Reading an antibody interface on a PqqD family protein

The target is a PqqD family protein from Ignavibacteria, and the sequence shown may be one domain of it. PqqD proteins are best known as small peptide-binding partners in making the cofactor pyrroloquinoline quinone.

Target sequence: MNRLNKLAVNSEGFIFDPTTGDSYTVNPTGLFIINSLREGKEIDQIAEELSKEFEETPEEISSDISDFITHLNTYNIY

The binder is an antibody Fv with a heavy and a light chain. Every structure and outcome described here was computed by a model; none was measured in a laboratory.

Starting design: VH: EVQLVESGGGVVQPGRSLRLSCAASGFRFRLHDMHWVRQAPGRGLEWVAVIYNAGGGTHYVDSVKGRFTISRDNSKNTLYLQMNSLRAEDTAVYFCASGTLFGLLAIPYWGQGTLVTVSS VL: DIQMTQSPSSLSASVGDRVTITCRASQSIYKVLNWYQQKPGKAPNLLIFAAYNLQSGVPSRFSGSGSGTEFTLTISSLQPEDFAAYYCLQHFEYPWTFGQGTRLEIK

The two are predicted to dock like this:
């Protein structure tokens, strides 16, 4: 949670870490997830919101968000 | 194992249409942005189009705008490229490519390509 | 549109050599740059993402560096399987653009 607040994130999905100088991009869904996490929302809450747009259960989307967070952690973004 | 298999290439006359397909497996297709990238014989790579995992957002290279339409069917794990008003300069191997979850790594996964030849 | 210029366009080298390929962007793309390797008749393979991160399974002799407008791919000790074409890709903004490629040939 606090690690994401260090990031500069724009409306286009550009992500910049000022402590390392690293930069990445995400698509609109990734941006929504990152911004929701920065706002303090729980994974289950984000999954419920996204389940309205996907033909998937909130449980499956929760797992997908967890996988996304794992990828972010692997690259020291989260 | 991620697999992307393109089909639908062939020889067509200028002005005609072709539809390419890309069958995807080994990942949760609906969570990944999908791309087409082409390579003219003996030339470099050219990015052509993207469709977002949500299926609504698209972008195209200017030379194909208005002629090509990228689409996807998440129930069939299939990506499409409808190519209308084909020109000789569209001759290329067309690769299907997939991003990772929610677009993070751009395009790490590629198919082997399908050849489109546009000649009179 | 962002133009990506690679140099050299072709290079001859021997096994064991250190080789360097450069990619220059027409405007800053920060570190939003990938490197790809393509062997004849095959699809490209991702080598490096975010300017310097090795993709899983890529040998440590490959390294990337740079930010802003100038980027470098280095192979520290060339192996026979490294003879291929190499491309940079900017994915900072659409349309995404590749460099024109560098063909690496065995001497």
């Amino acid at each position: 949670m606090n690690r994401l607040n260090k990031l500069a994130v724009n409306s286009e999905g550009f992500i910049f870490d000022p402590t390392t100088g690293d930069s990445y991009t995400v698509n609109p869904t990734g941006l929504f997830i990152i911004n929701s996490l920065r706002e303090g929302k729980e994974i289950d809450q984000i999954a419920e919101e996204l389940s309205k747009e996907f033909e998937e259960t909130p449980e499956e989307i929760s797992s997908d968000i967890s996988d996304f967070i794992t990828h972010l952690n692997t690259y020291n973004i989260y | 194992e991620v697999q992307l298999v393109e089909s639908g290439g062939g020889v067509v006359q200028p002005g005609r249409s072709l539809r390419l397909s890309c069958a995807a497996s080994g990942f949760r297709f609906r969570l990944h942005d999908m791309h087409w990238v082409r390579q003219a014989p003996g030339r470099g790579l050219e990015w052509v189009a993207v469709i977002y995992n949500a299926g609504g957002g698209t972008h195209y290279v200017d030379s194909v705008k208005g002629r090509f339409t990228i689409s996807r069917d998440n129930s069939k794990n299939t990506l499409y490229l409808q190519m209308n008003s084909l020109r000789a300069e569209d001759t290329a191997v067309y690769f299907c490519a997939s991003g990772t979850l929610f677009g993070l790594l751009a395009i790490p996964y590629w198919g082997q390509g399908t050849l489109v030849t546009v000649s009179s | 549109d962002i133009q990506m210029t690679q140099s050299p366009s072709s290079l001859s080298a021997s096994v064991g050599d250190r080789v360097t390929i450069t990619c220059r962007a027409s405007q800053s793309i920060y570190k939003v740059l990938n490197w790809y390797q393509q062997k004849p008749g095959k699809a490209p393979n991702l080598l490096i993402f975010a300017a310097y991160n090795l993709q899983s399974g890529v040998p440590s002799r490959f390294s990337g560096s740079g930010s802003g407008t100038e980027f470098t791919l280095t192979i520290s000790s060339l192996q026979p399987e490294d003879f291929a074409a190499y491309y940079c890709l900017q994915h900072f903004e659409y349309p995404w653009t590749f460099g024109q490629g560098t063909r690496l040939e065995i001497k």

Binder residues are always labeled heavy or light, and unlabeled residues belong to the target. Numbering runs sequentially along each chain.

The site has two faces. The heavy chain covered helices carrying acidic residues (Glu56, Asp64, Asp67) and greasy or aromatic ones (Phe68, Leu72), plus the loop residue Asn27. The light chain covered strands around Phe14, Asp22 and Tyr24. Each candidate was compared with the parent sequence, the best design so far, and replaced it only if predicted to be better.

The first candidate combined heavy F102W, in CDR-H3, with light Y30G and light F49M. Heavy Phe102 had packed on Thr29, Gly30, Ile33 and Phe68, light Tyr30 on Phe14, and light Phe49 on Tyr75. According to the prediction, the trio made the binder no better or worse at holding the target. Heavy Trp102 shifted its packing to Asp67, Phe68 and His71, perhaps offsetting the weaker light-chain contacts.

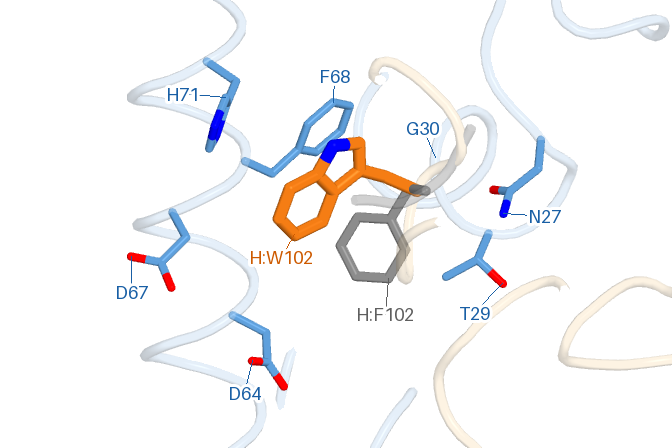
Heavy F102W, old side chain gray and new one orange, with target residues including Asn27, Phe68 and His71 in blue. Each close-up shows one of several predicted models, with close polar atoms joined by dashes; the discussion ignores those that don't recur across predictions.

The second candidate carried heavy Y52F, light Y52S and light F92S. Heavy Tyr52 had packed on Asn27 and Pro28, light Tyr52 had hydrogen-bonded to Asp22, and light Phe92 had packed on Phe14. Following these substitutions, the modelled complex showed impaired binding. Heavy Phe52 kept only Pro28, while the two serines were probably too small to replace the lost aromatic contacts.

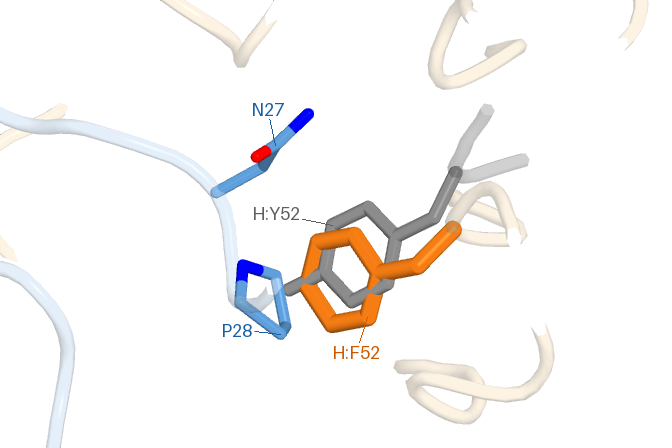
Heavy Y52F beside Asn27 and Pro28.

Next came heavy R30S, heavy Y52G, heavy F102Y and light V32N. Heavy Arg30 had formed salt bridges with Glu56 and Asp64, and light Val32 had packed on Phe14, Ser23 and Thr25. The predicted effect on the binder's hold was looser. Heavy Ser30 kept a hydrogen bond to Glu56, but heavy Gly52 lost its target contacts, likely because glycine has no side chain to offer. Heavy Tyr102 gained a hydrogen bond to Asp67.

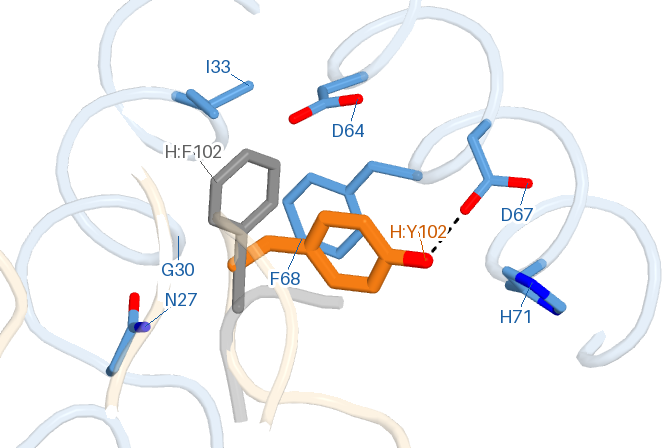
Heavy F102Y with target residues including Asn27, Asp67, Phe68 and His71.

The fourth candidate joined heavy R28N, heavy L31V and heavy D33E, all in CDR-H1, with light N53D. Heavy Arg28 had bridged Glu56 and Asp64, heavy Leu31 had packed on Asp64, and heavy Asp33 had hydrogen-bonded to Asn27. The predicted verdict was a loss. Heavy Asn28 could offer only hydrogen bonds where arginine had offered charge, and heavy Glu33 made only slight contact with Asn27. The grouping leaves the share of each change unknown.

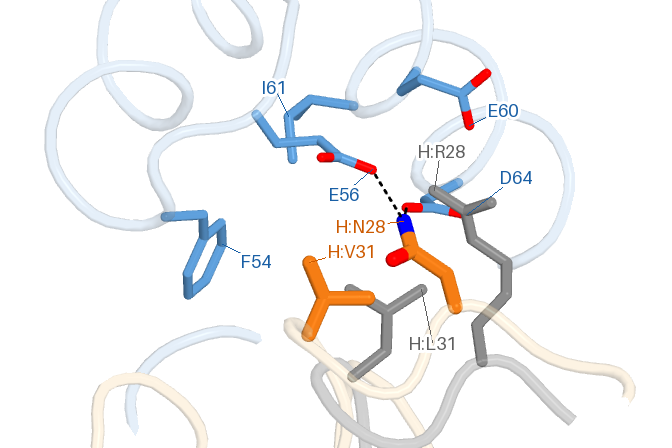
Heavy R28N and heavy L31V near Phe54, Glu56, Glu60 and Asp64.

Heavy D33S, heavy N53Y, heavy L101F and heavy G103N were then applied together. Heavy Asn53 had hydrogen-bonded to Asn27 and Thr29, and heavy Leu101 had packed on Asp67 and Phe68. The combination was predicted to strongly disfavor binding. Heavy Tyr53 moved to Glu53 and Phe54, and heavy Phe101 to Thr29, Phe54 and Asp64. The bulkier side chains may have disturbed their neighbors, since heavy Leu104 and heavy Leu105 also lost packing.

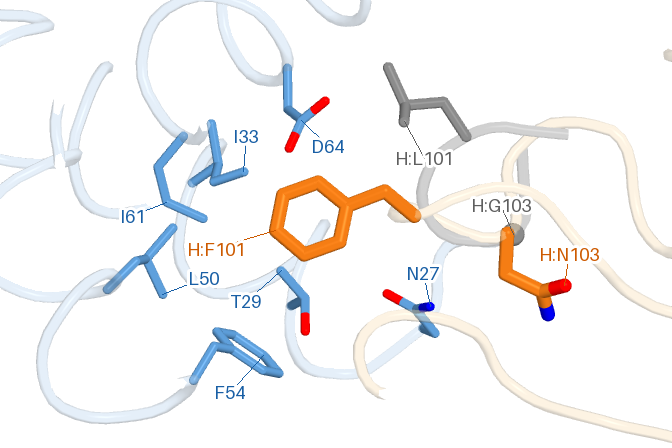
Heavy L101F and heavy G103N with target residues including Asn27, Thr29, Phe54 and Asp64.

Another candidate paired heavy L101K and heavy F102Y with light Y30F. Judged against the parent sequence, its predicted hold on the target was looser. Heavy Lys101 gained a salt bridge with Asp67, while heavy Tyr102 and light Phe30 kept the packing of the residues they replaced. These contacts do not explain the loss.

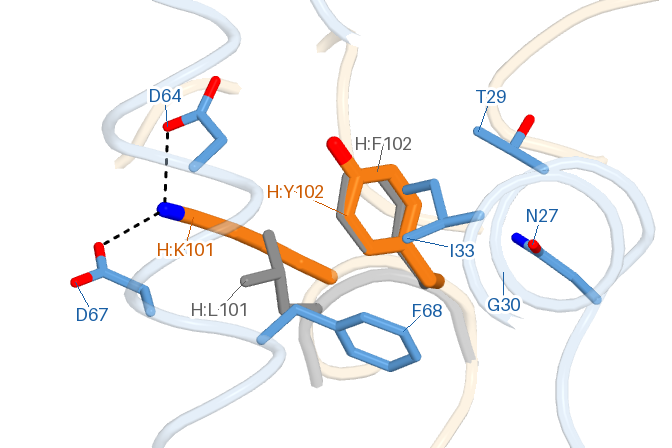
Heavy L101K and heavy F102Y with target residues including Asn27, Ile33, Asp67 and Phe68.

The following candidate held heavy R28Y, heavy Y52S, light V32Q and light N53I. According to the prediction, this set made the binder much worse at holding the target. Heavy Tyr28 only grazed the acidic residues, and heavy Ser52 lost its contacts. Light Gln32 gained hydrogen bonds to Ser23 and Thr25, and light Ile53 packed on Tyr75. A plausible factor is the lost positive charge at heavy 28, though four changes came together.

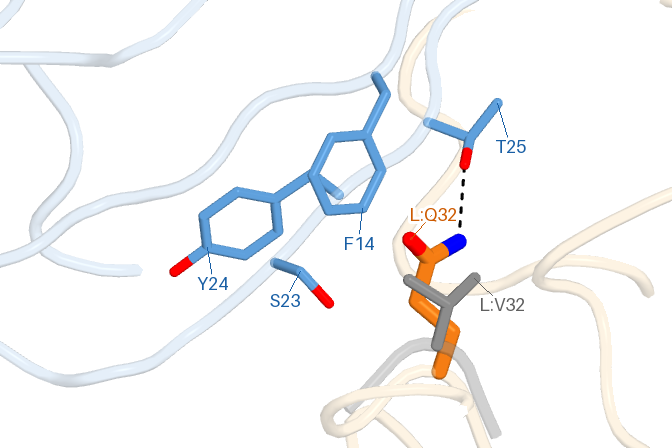
Light V32Q with Phe14, Ser23, Tyr24 and Thr25.

Heavy R30N, heavy N53R, heavy F102S and light Y30V came next. Following them, the complex was predicted to show severely impaired binding. Heavy Arg53 formed a salt bridge with Glu53 but lost the hydrogen bond to Asn27. Heavy Ser102 kept its backbone pairing with Asn27 yet packed only on Phe68, as expected of a small polar side chain replacing a large aromatic one.

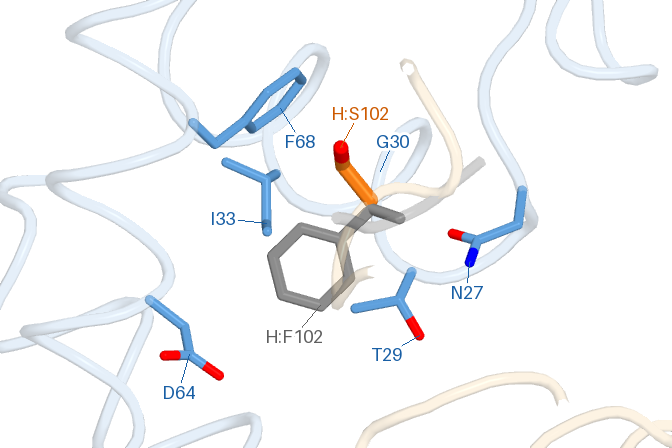
Heavy F102S with target residues including Asn27, Thr29, Ile33 and Phe68.

Heavy D33S was then tried alone. Heavy Asp33 had both hydrogen-bonded to and packed on Asn27. The predicted effect on the binder's hold was looser. Heavy Ser33 kept the hydrogen bond but not the packing, so its smaller size may be the cause; heavy Asn53 also lost its hydrogen bond to Asn27.

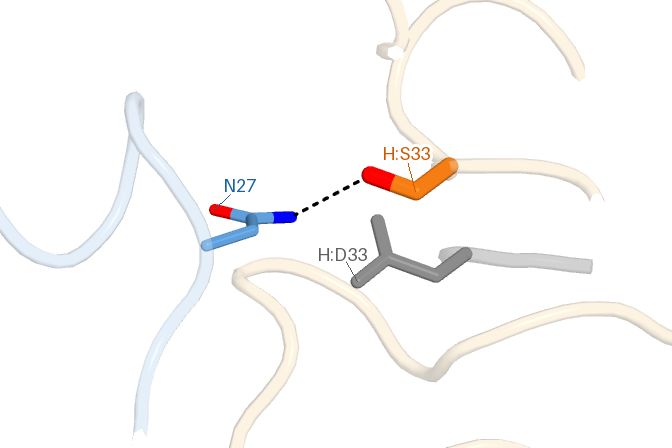
Heavy D33S beside Asn27.

Heavy L31V, also tried alone, changed a residue that had packed on Asp64. The predicted verdict was a gain, and valine was carried forward. It still packed on Asp64, while heavy Asn53 newly packed on Phe54 and heavy Leu104 on Phe68. The slightly smaller side chain may suit this spot, but the contacts at position 31 itself hardly changed.

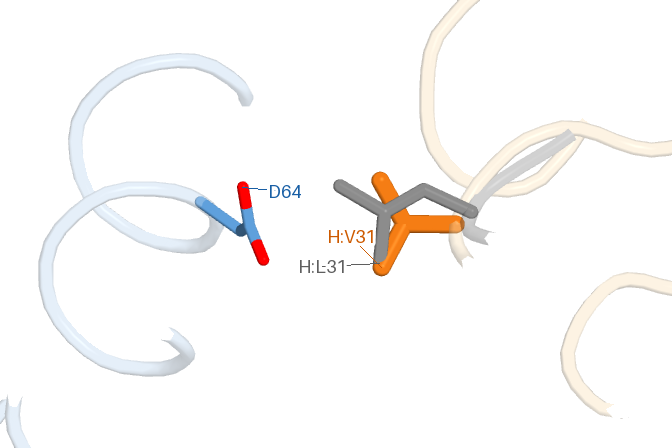
Heavy L31V beside Asp64.

On this new parent sequence, heavy F102G was tested by itself. Heavy Phe102 packed on Thr29, Gly30, Ile33, Asp64 and Phe68. The substitution was predicted to disfavor binding. Heavy Gly102 kept the backbone pairing with Asn27 but lost all that packing, which suggests the aromatic side chain contributes beyond the backbone.

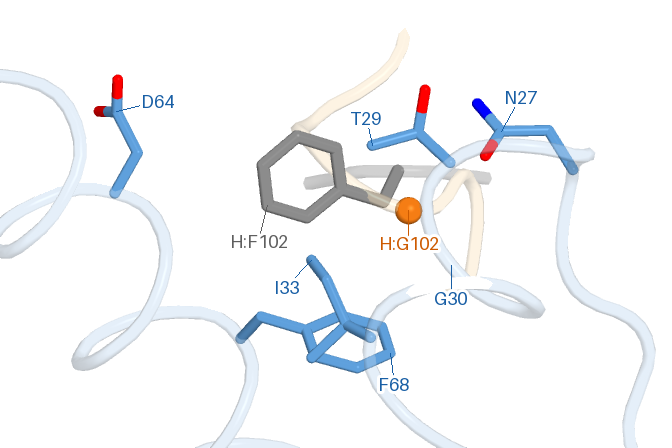
Heavy F102G with target residues including Asn27, Thr29, Ile33 and Phe68.

The next candidate combined heavy N53D, heavy L101P and light N53R. Light Asn53 had made only slight contact with Tyr24. Judged against the parent sequence, its predicted hold was firmer, and all three substitutions were kept. Heavy Asp53 preserved its predecessor's contacts, and heavy Pro101 touched Phe68 only lightly. Light Arg53 gained a salt bridge with Asp22, hydrogen bonds to Tyr24 and the backbone of Tyr75, and packing on Tyr75. Its positive charge beside Asp22 is the likeliest contributor, though it was not isolated.

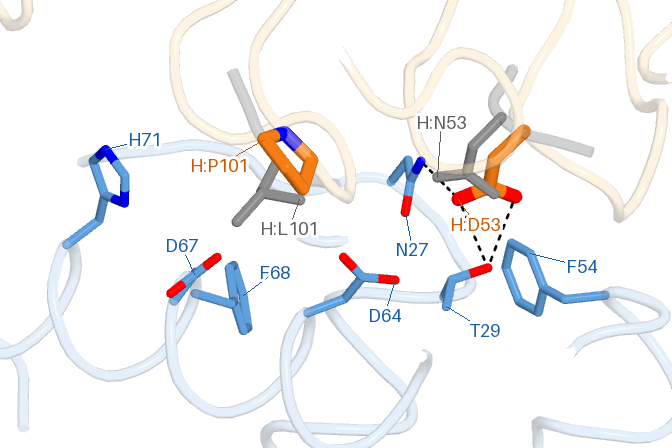
Heavy N53D and heavy L101P with target residues including Asn27, Thr29, Phe54 and Phe68.

Heavy D53W, light Y30D, light Y52F and light R53L followed. Together they replaced heavy Asp53's hydrogen bonds to Asn27 and Thr29, and light Arg53's new contacts. According to the prediction, they made the binder far worse at holding the target. The model could not place the new residues reliably, so no contact can be read from them. Losing the charge of light Arg53 may have contributed.

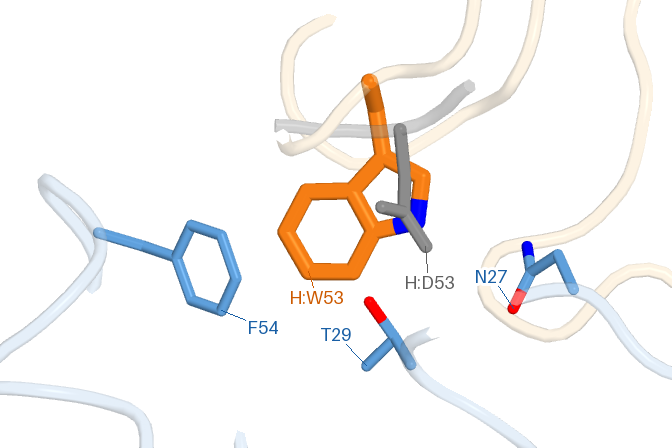
Heavy D53W with Asn27, Thr29 and Phe54.

Another four-part candidate held heavy G57S, heavy T100G, heavy L105I and heavy P108A. Only heavy Leu105 had touched the target, packing on Tyr75. Following these substitutions, the complex was predicted to show improved binding, and all four were carried forward. Heavy Ile105 made less contact with Tyr75, while heavy Pro101 gained packing on Phe68 and His71. The contacts do not show which change helped.

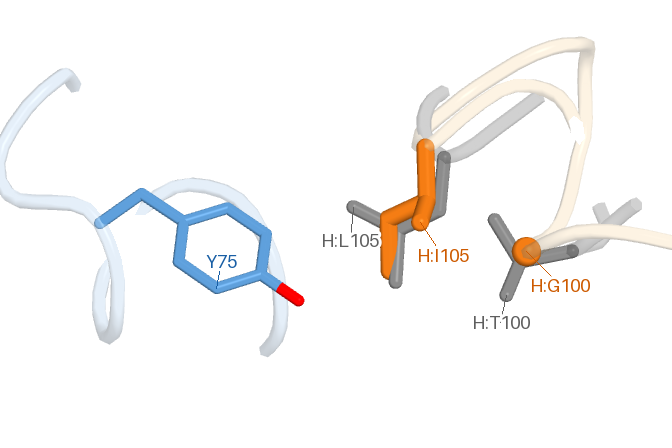
Heavy T100G and heavy L105I near Tyr75.

Heavy R30N was next tried alone. Heavy Arg30 packed on Phe54 and Glu56 and formed salt bridges with Glu56 and Asp64. The predicted effect on the binder's hold was neither tighter nor looser. Heavy Asn30 kept just a hydrogen bond to Glu56. Neighboring heavy Arg28 may supply enough positive charge here.

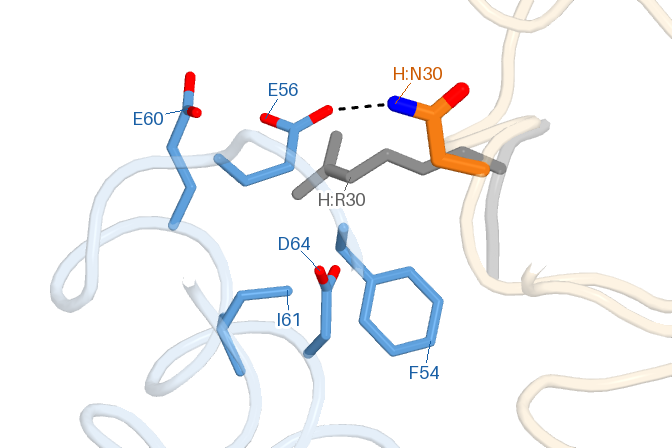
Heavy R30N with target residues including Phe54, Glu56 and Asp64.

Heavy R28F, light F49G and light Y52W were then combined. Heavy Arg28 had bridged Asp64. The predicted verdict was a loss. Light Trp52 kept the hydrogen bond and packing on Asp22, but heavy Phe28 and light Gly49 lost their target contacts. Phenylalanine has no charge to pair with Asp64, a likely part of the cost.

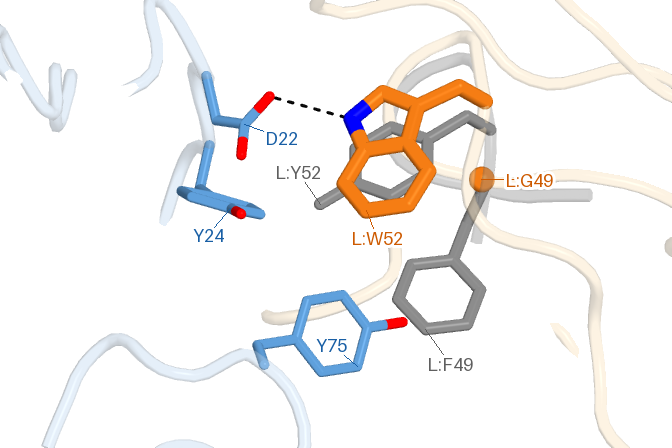
Light Y52W and light F49G with Asp22, Tyr24 and Tyr75.

A further candidate carried heavy D33N, heavy Y52V, light V32Y and light H91S. Light His91 had hydrogen-bonded to Thr25. The set was predicted to strongly disfavor binding. Heavy Asn33 kept its hydrogen bond to Asn27 but not its packing, and light Ser91 lost Thr25, perhaps for being too small. Light Tyr32 gained contacts, which evidently did not compensate.

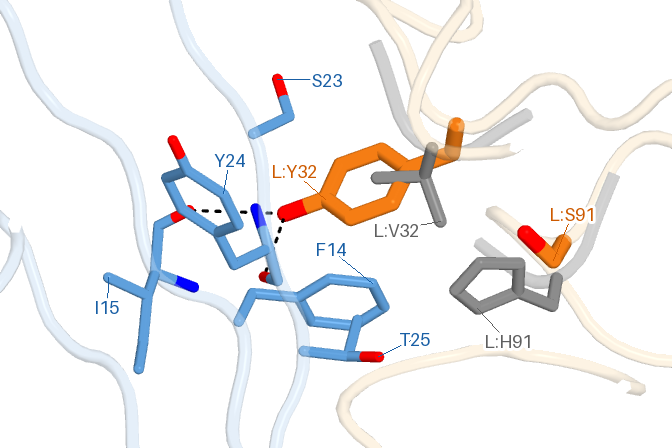
Light V32Y and light H91S with target residues including Phe14, Ser23, Tyr24 and Thr25.

Heavy D33R, heavy D53E, heavy L104F and light H91F were also tried together. Heavy Leu104 had packed on Val26, Phe68, His71, Leu72 and Tyr75. Judged against the parent sequence, the candidate's predicted hold was much looser. The new residues had no reliable placement, so the contacts offer no explanation.

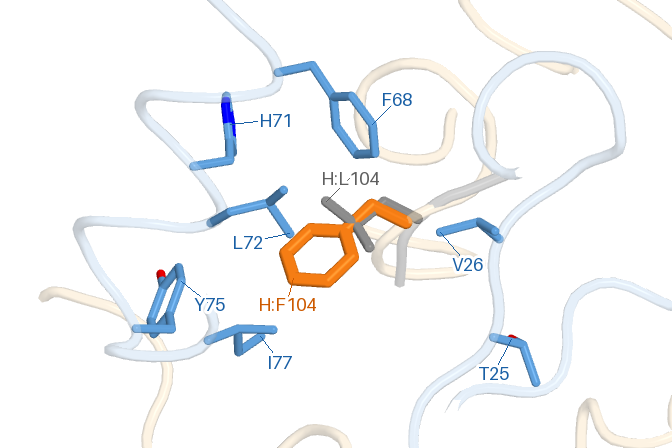
Heavy L104F with target residues including Val26, Phe68, Leu72 and Tyr75.

That left the parent from the heavy G57S, T100G, L105I and P108A step as the overall best, predicted to bind far better than the starting design. It also carries heavy L31V, N53D and L101P, and light N53R.

Final design: VH: EVQLVESGGGVVQPGRSLRLSCAASGFRFRVHDMHWVRQAPGRGLEWVAVIYDAGGSTHYVDSVKGRFTISRDNSKNTLYLQMNSLRAEDTAVYFCASGGPFGLIAIAYWGQGTLVTVSS VL: DIQMTQSPSSLSASVGDRVTITCRASQSIYKVLNWYQQKPGKAPNLLIFAAYRLQSGVPSRFSGSGSGTEFTLTISSLQPEDFAAYYCLQHFEYPWTFGQGTRLEIK

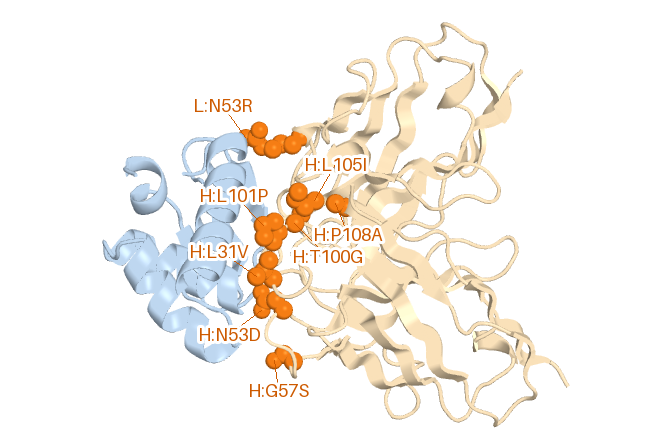
The whole final complex, target pale blue and binder pale orange, with side chains that differ from the start as orange spheres.

What does this target want from a binder? For the acidic helices, the predictions favor a positive charge at heavy 28: asparagine, tyrosine and phenylalanine all came with losses, though always in groups. Heavy Arg30 looks more replaceable, since asparagine alone was neutral. Heavy 31 favors valine. Heavy 33 favors aspartate against Asn27; serine alone was worse, and no other replacement tried there came out ahead.

Heavy 102 needs a large aromatic side chain. Glycine alone was worse, tryptophan appeared in a neutral group, and tyrosine only in losing ones. Heavy 53 tolerates asparagine or aspartate, while larger side chains there, glutamate included, accompanied losses. Proline at heavy 101 and leucine at heavy 104 belong to the best design, but neither was tested alone.

On the strand side, the predictions favor arginine at light 53, near Asp22 and Tyr24, and tyrosine at light 52, valine at light 32 and histidine at light 91, though only grouped evidence supports these. The main things to avoid are shrinking heavy Phe102, trimming heavy Asp33, and assuming that a new contact means a better binder: several losing candidates gained contacts too.